# Designing a minibinder for an HPF/RaiA family protein

The target is an HPF/RaiA family ribosome-associated protein from Betaproteobacteria.

Target sequence: MQVQINTDHHLQGSEAREQWASGVVDDAMSHFADNVTRVEVHLSDENAGKGGAAVLRCKMEARVNGRPPVAVTNDAPSLDAAVNGAVHKLVRATEHALGRADKHAHEGRQLPVGDTTDDDFVPSSAPF

Starting binder: SEEEKRRYFEYLLRLAEEGGERAALEAYREMMKYMDDATDELYALAYRALKVLRRKRRERRAQ

Computed backbone of the complex, before any changes:
């Protein structure tokens, strides 16, 4: 699984920060390594040039074999929070994408609930 | 200060290396409390701690 970090020029990147972000994604997505070939991460400062509190945006896109890409966005006042929140969303979205495919080929039991705990979608602005 | 944070992170990393998976997880979680406005050095140490945690998880599964 390849992880690529792209940092907007308004946000000062570094090898150390990119290595850390790449490691967070690789660790969190390791369960999907057979089905996910690439994760692209885009870091930007959405409040650049405006002053005030930082609004850092982390966008992630996972390339899932045989399926459309999975994409998420998380905004936070710090880099670590932006990345950690985005990767958490990416894991849940990837589980959902693979779980839907697996339901058609599933084992035929478990989860009888018809439960779609997934009425939630993008929680970036949801109170959840 | 920055030097104090760096020494603390180095201490946490040593605890993670010497302990098991739970110690490595707790050390990494403690580091995450100080990442607001963190320097490149702190991110490098956090990355090393994450790698230690990941290694400990593999070792536990191999047992």
């Amino acid at each position: 699984m390849q992880v690529q970090i792209n940092t907007d020029h308004h946000l000062q990147g570094s090898e150390a920060r990119e290595q850390w972000a790449s490691g967070v994604v690789d660790d969190a997505m390791s369960h999907f390594a057979d089905n996910v070939t690439r994760v692209e991460v885009h870091l930007s400062d959405e409040n650049a040039g405006k002053g005030g509190a930082a609004v850092l945006r982390c966008k992630m896109e996972a390339r899932v074999n045989g399926r459309p890409p999975v994409a998420v966005t998380n905004d936070a006042p710090s880099l670590d929070a932006a990345v950690n929140g985005a990767v958490h969303k990416l894991v849940r979205a990837t589980e959902h994408a693979l779980g839907r495919a697996d339901k058609h080929a599933h084992e035929g039991r478990q989860l009888p609930v018809g439960d779609t705990t997934d009425d939630d979608f993008v929680p970036s602005s949801a109170p959840f | 200060s920055e030097e104090e944070k760096r020494r603390y992170f180095e201490y946490l990393l040593r605890l993670a290396e010497e302990g098991g998976e739970r110690a490595a997880l707790e050390a990494y979680r403690e580091m995450m409390k100080y990442m607001d406005d963190a320097t490149d050095e702190l991110y490098a140490l956090a990355y090393r701690a994450l790698k230690v945690l990941r290694r400990k998880r593999r070792e536990r599964r191999a047992q």

All structures and outcomes here are computed predictions, and none has been tested by experiment.

## The binder's first two helices and the loop that follows

What does D36A do in the loop before the binder's third helix? The modelled interface improves. D36 hydrogen-bonds to the target's S78 but lies near its D80, another negative charge, whereas alanine only grazes both. Relieving the repulsion probably outweighs losing the bond. This mutant becomes the parent sequence, the one on which further substitutions are made.

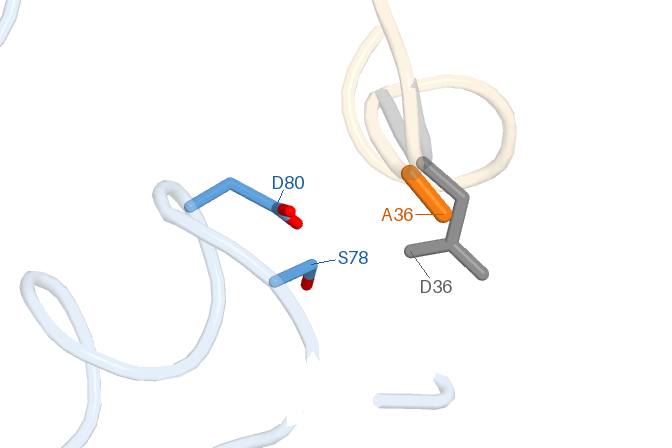
D36A beside S78 and D80, with the old side chain in gray, the new one in orange and target residues in blue. Only one of the repeated predictions is pictured each time, with dashes for its possible hydrogen bonds; the text counts only contacts that most of the models share.

Does E4A, in the first helix, make a difference? The modelled interface is about as good as before. The binder shifts, but neither glutamate nor alanine holds a contact with the target, and the parent sequence stays.

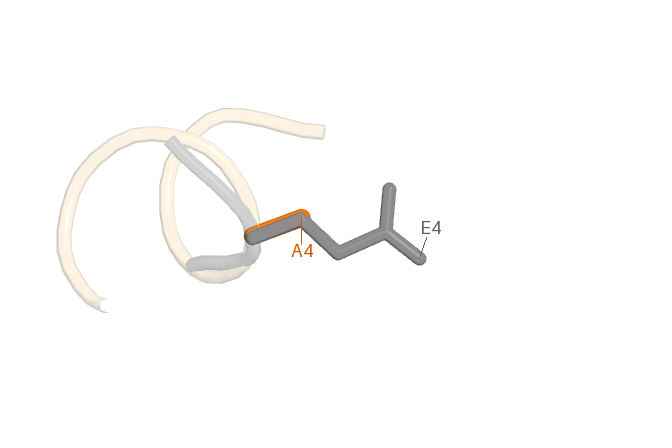
E4A, with no target residue near enough to draw.

What about R29Q, in the second helix? Again there is little change, and the substitution is not kept. Neither side chain touches the target consistently, so the positive charge here seems dispensable.

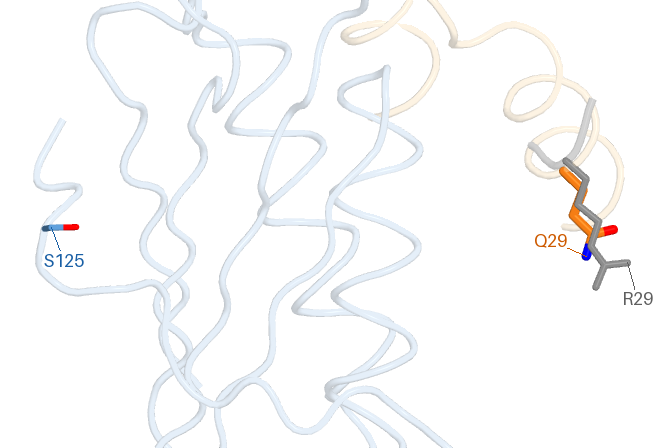
R29Q with the target's S125.

## The third helix and its surroundings

How does K33L/Y47E fare, with one substitution each in the second and third helices? The modelled interface deteriorates sharply, and no reliable binding arrangement is predicted. K33 has no lasting target contact, but Y47 lies against the target's Q19 and W20. Replacing that ring with a charged side chain is the likelier cause, although the pair does not separate the two effects.

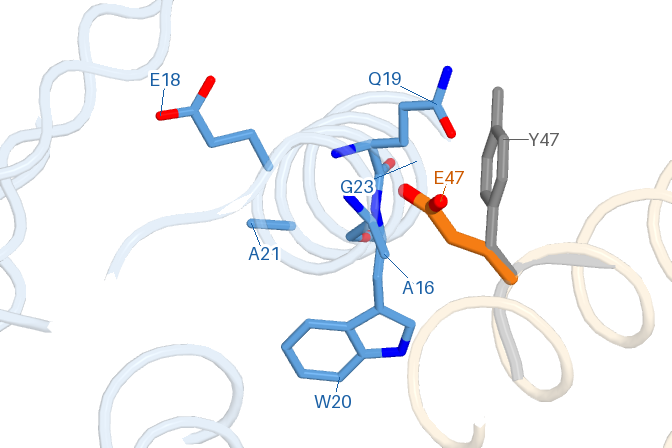
Y47E laid onto the parent's pose, near target residues including Q19, W20 and G23.

What happens with A36S/Y43W, in the loop and third helix? This mutant also brings a large deterioration, and the binder cannot be placed with confidence. A36 only skims the target's S78 and D80. Y43 nestles among its A16, R17, W20 and L79 and hydrogen-bonds to the backbone of D80. Tryptophan is bulkier and lacks the hydroxyl, so it may fit poorly, though serine could share the blame.

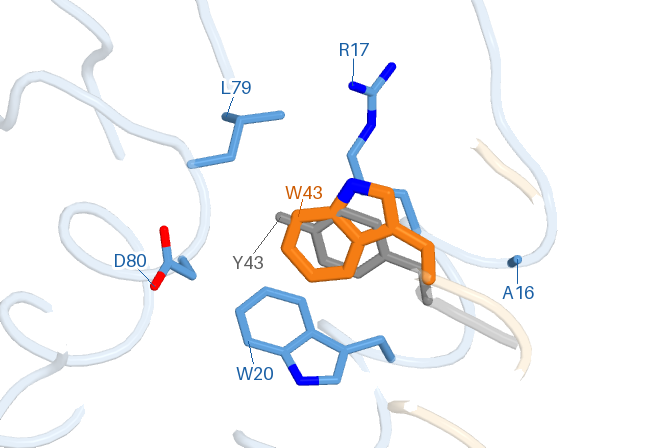
Y43W among the target's A16, R17, W20, L79 and D80.

And a smaller side chain at the same position, Y43V? The modelled interface gets far worse, again without a dependable pose. Valine presumably can neither fill the space between the target's A16, R17, W20 and L79 nor replace the hydrogen bond to D80. As a lone substitution, it shows directly how much the prediction depends on Y43.

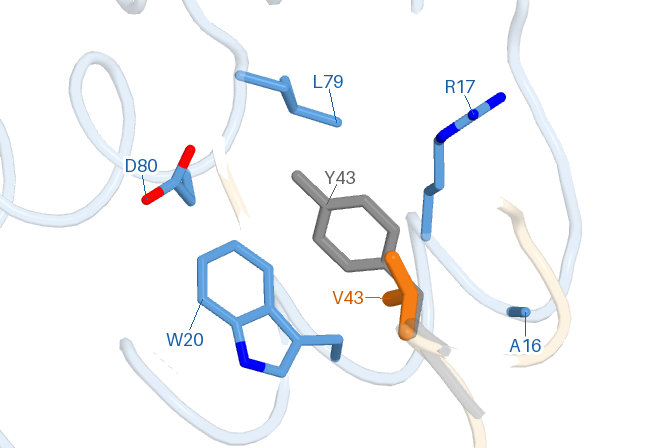
Y43V laid onto the parent's pose, with the target's A16, R17, W20, L79 and D80.

Two turns along the helix, what does L50E do? It causes a steep deterioration in the modelled interface. Leucine rests on the target's G23, V24 and D27, while glutamate keeps only the G23 packing and brings its negative charge close to D27. The binder moves, and its R54 stops packing against the target's D26. This patch appears to suit a nonpolar side chain.

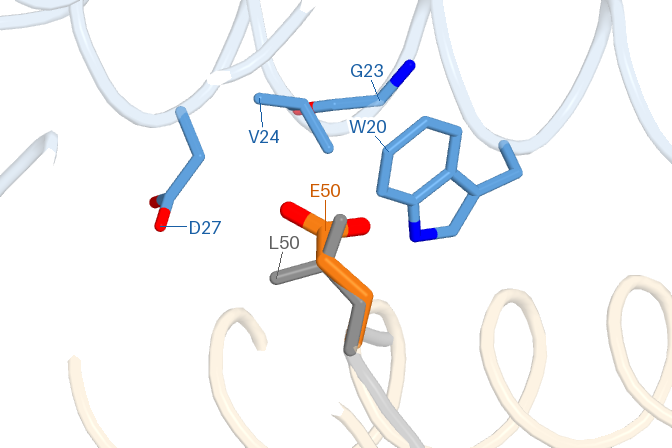
L50E with the target's W20, G23, V24 and D27.

How does the binder respond to R29S/Y47M? The modelled interface deteriorates, and the pose shifts. Position 29 has no regular contact before or after. Methionine at 47 still meets the target's W20 but gives up the packing on Q19, which suggests that a flexible chain covers this surface less well than a flat ring. An effect of serine cannot be excluded.

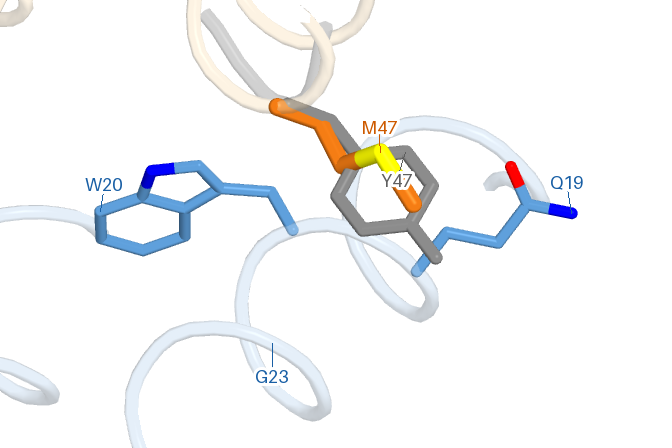
Y47M with the target's Q19, W20 and G23.

What follows from D40I, at the start of the third helix? A severe deterioration of the modelled interface. D40 hydrogen-bonds to the target's S14 and forms a salt bridge with its R17, whereas isoleucine merely brushes S14 and A16. The losses spread: the binder's A38 loses its backbone hydrogen bond to R17, and Y43 loses both its packing on L79 and its bond to D80. The aspartate seems to hold this whole end in place.

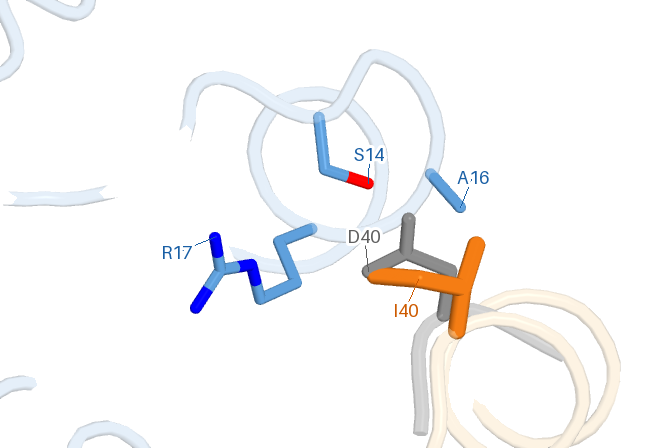
D40I with the target's S14, A16 and R17.

## The second helix and its neighbours

What is the effect of G20D/L25R, in the binder's first loop and second helix? The modelled interface improves, and this mutant becomes the parent sequence. The binder settles differently, yet neither position holds a target contact before or after. The contacts do not explain the gain, and neither substitution can be credited alone.

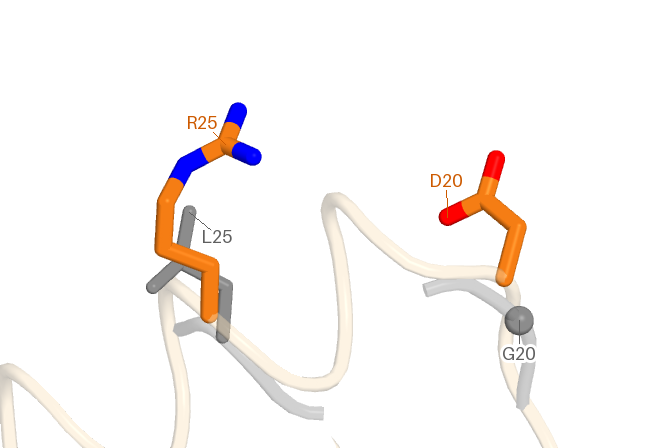
G20D/L25R, with no target residue within drawing range.

How does M32I/A46L turn out, across the second and third helices? The modelled interface deteriorates badly, leaving no trustworthy pose. Both original residues lightly touch the target's W20, and M32 also skirts its D80 and N84. A branched isoleucine or a larger leucine might crowd W20 or disturb the packing between the binder's helices. Either could be responsible.

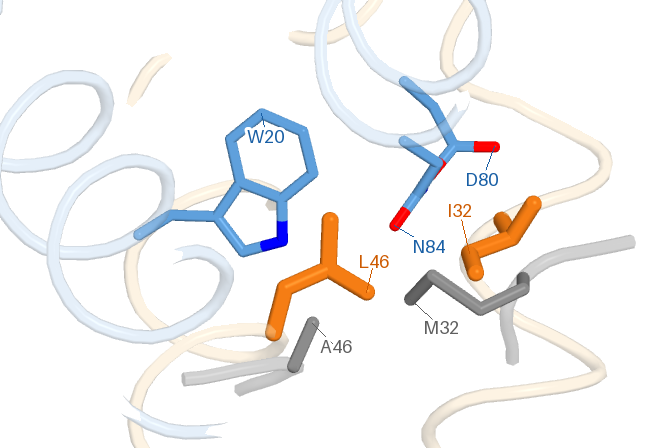
M32I/A46L with the target's W20, D80 and N84.

What about A36S/A46D? Here too the deterioration is large, and no convincing pose emerges. Aspartate would put a charge beside the target's W20 ring, where alanine sits with minimal contact. Both mutants at position 46 are consistent with a need for a small residue, but each has a second substitution, and A36S was also present in an earlier mutant that lost its pose.

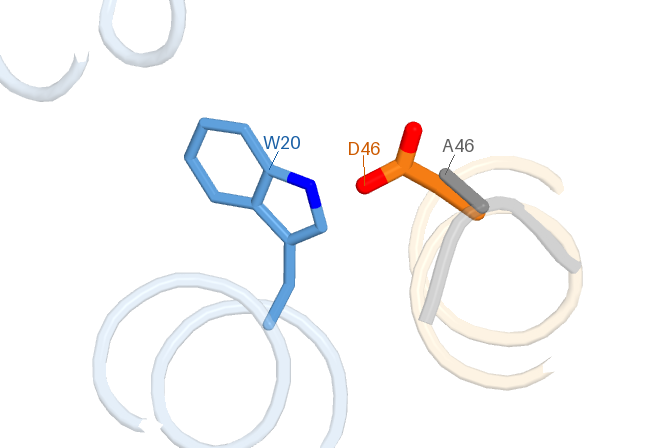
A46D laid onto the parent's pose beside the target's W20.

## Along the length of the third helix

What does K51M/R61K do in the later turns of the helix? It improves the modelled interface and is carried forward as the parent sequence. K51 has no persistent contact, while methionine just reaches the target's G23. Position 61 stays out of contact. A little extra nonpolar surface may help, but so light a touch is a thin explanation, and the two substitutions are never tried apart.

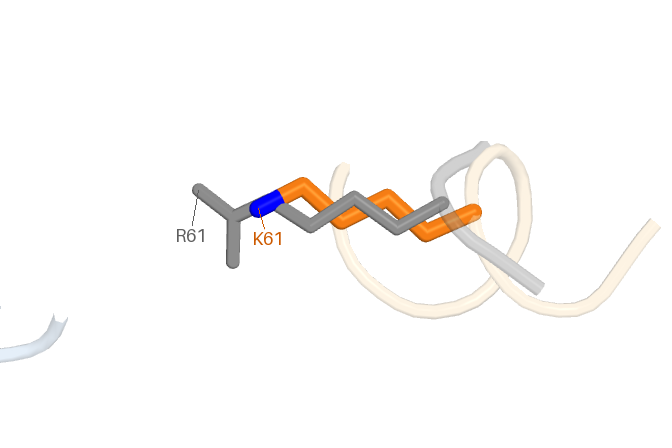
R61K, with no target residue close enough to show.

Both substitutions in Y47F/L50V are chemically conservative, so what is their effect? The modelled interface deteriorates greatly. Phenylalanine preserves the packing on the target's Q19 and W20. Valine still meets G23 and V24 but no longer D27, and the binder shifts, with R54 losing its salt bridge to D27. These losses point to the shorter side chain at 50, though the missing hydroxyl at 47 may contribute.

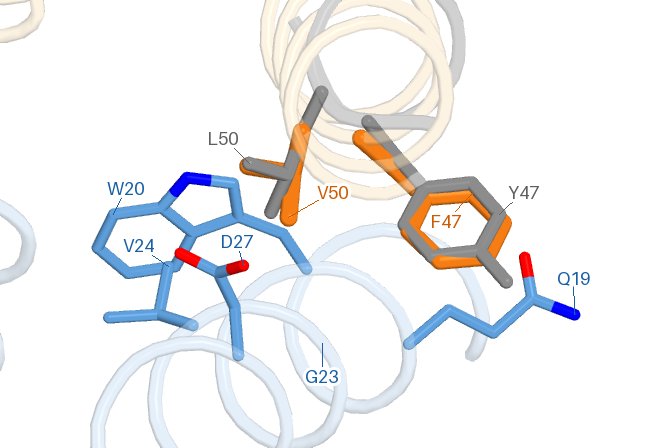
Y47F/L50V with the target's Q19, W20, G23, V24 and D27.

Just before the helix begins, does T39S matter? The modelled interface holds roughly level, so the parent sequence is unchanged. Threonine's faint contact with the target's R17 disappears and the pose moves, which suggests that this contact contributes little.

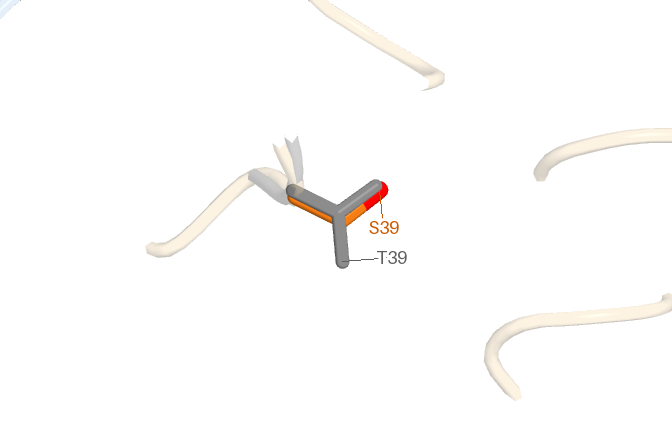
T39S, with the old binder laid onto the new pose and no target residue near enough to draw.

How does Y43L/R54N fare, with substitutions three turns apart? The modelled interface deteriorates drastically, and the binder's placement becomes uncertain. Leucine lacks the ring and hydroxyl that Y43 presents to the target's W20, L79 and D80 region. Neutral asparagine cannot reproduce the salt bridges from R54 to the target's D26 and D27. Either loss could be costly, and their shares are unknown.

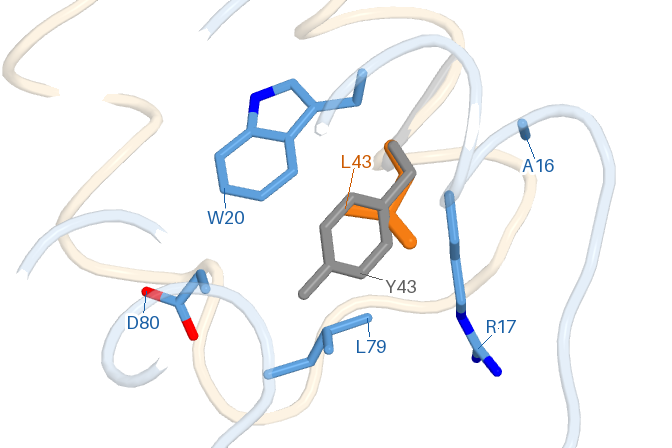
Y43L laid onto the parent's pose, among the target's A16, R17, W20, L79 and D80.

What comes of Y47F/R57E? The modelled interface deteriorates, and the mutant is not kept. Phenylalanine again packs against the target's Q19 and W20, but glutamate turns the salt bridge between R57 and the target's D27 into a meeting of like charges. That reversal is the probable cause, although Y47F is never tested alone.

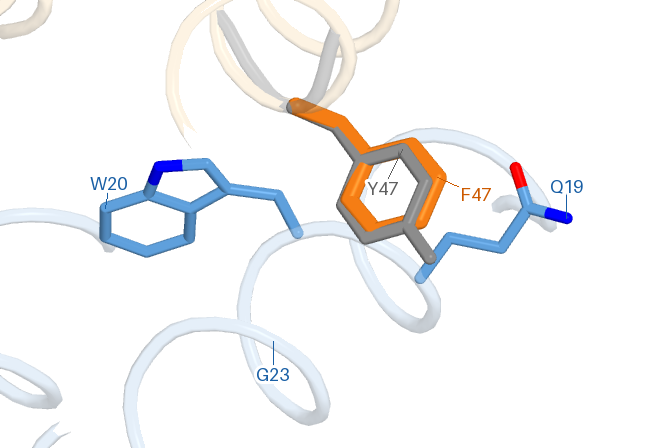
Y47F with the target's Q19, W20 and G23, the old binder laid onto the new pose.

## The whole interface

The best design carries G20D/L25R/D36A/K51M/R61K. Its interface is confidently predicted and is modelled as far better than that of the starting binder.

Final binder: SEEEKRRYFEYLLRLAEEGDERAAREAYREMMKYMADATDELYALAYRALMVLRRKRRERKAQ

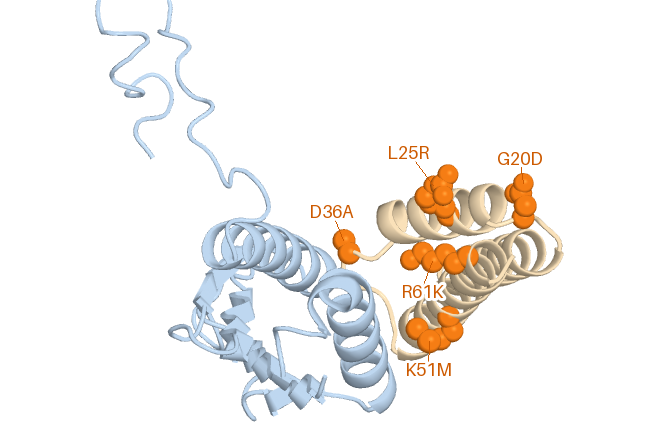
The final complex, with the target in pale blue, the binder in pale orange and the side chains changed from the start as orange spheres.

The predictions favor a binder whose third helix runs along the target from S14 to D27, presenting an acidic start, an aromatic and nonpolar middle, and a basic end. Single substitutions give the clearest support for three binder positions: aspartate at 40 for the target's S14 and R17, tyrosine at 43 for the pocket formed by A16, R17, W20, L79 and the D80 backbone, and nonpolar leucine at 50 over G23 and V24.

Paired substitutions suggest keeping tyrosine at 47 against the target's Q19 and W20, a small residue at 46, and arginines at 54 and 57 facing the acidic D26 and D27 patch. The binder's Y28 hydrogen bond to W20, M35 packing on D80 and A38 backbone bond to R17 complete the interface, though these positions are never varied.

The predictions disfavor negative charge near the target's D27 or D80, loss of the acidic partner for R17, and probably any change in the size of the side chains at binder positions 43 and 50. The modelled gains come from leaving that core intact and changing residues at its edge or away from the target.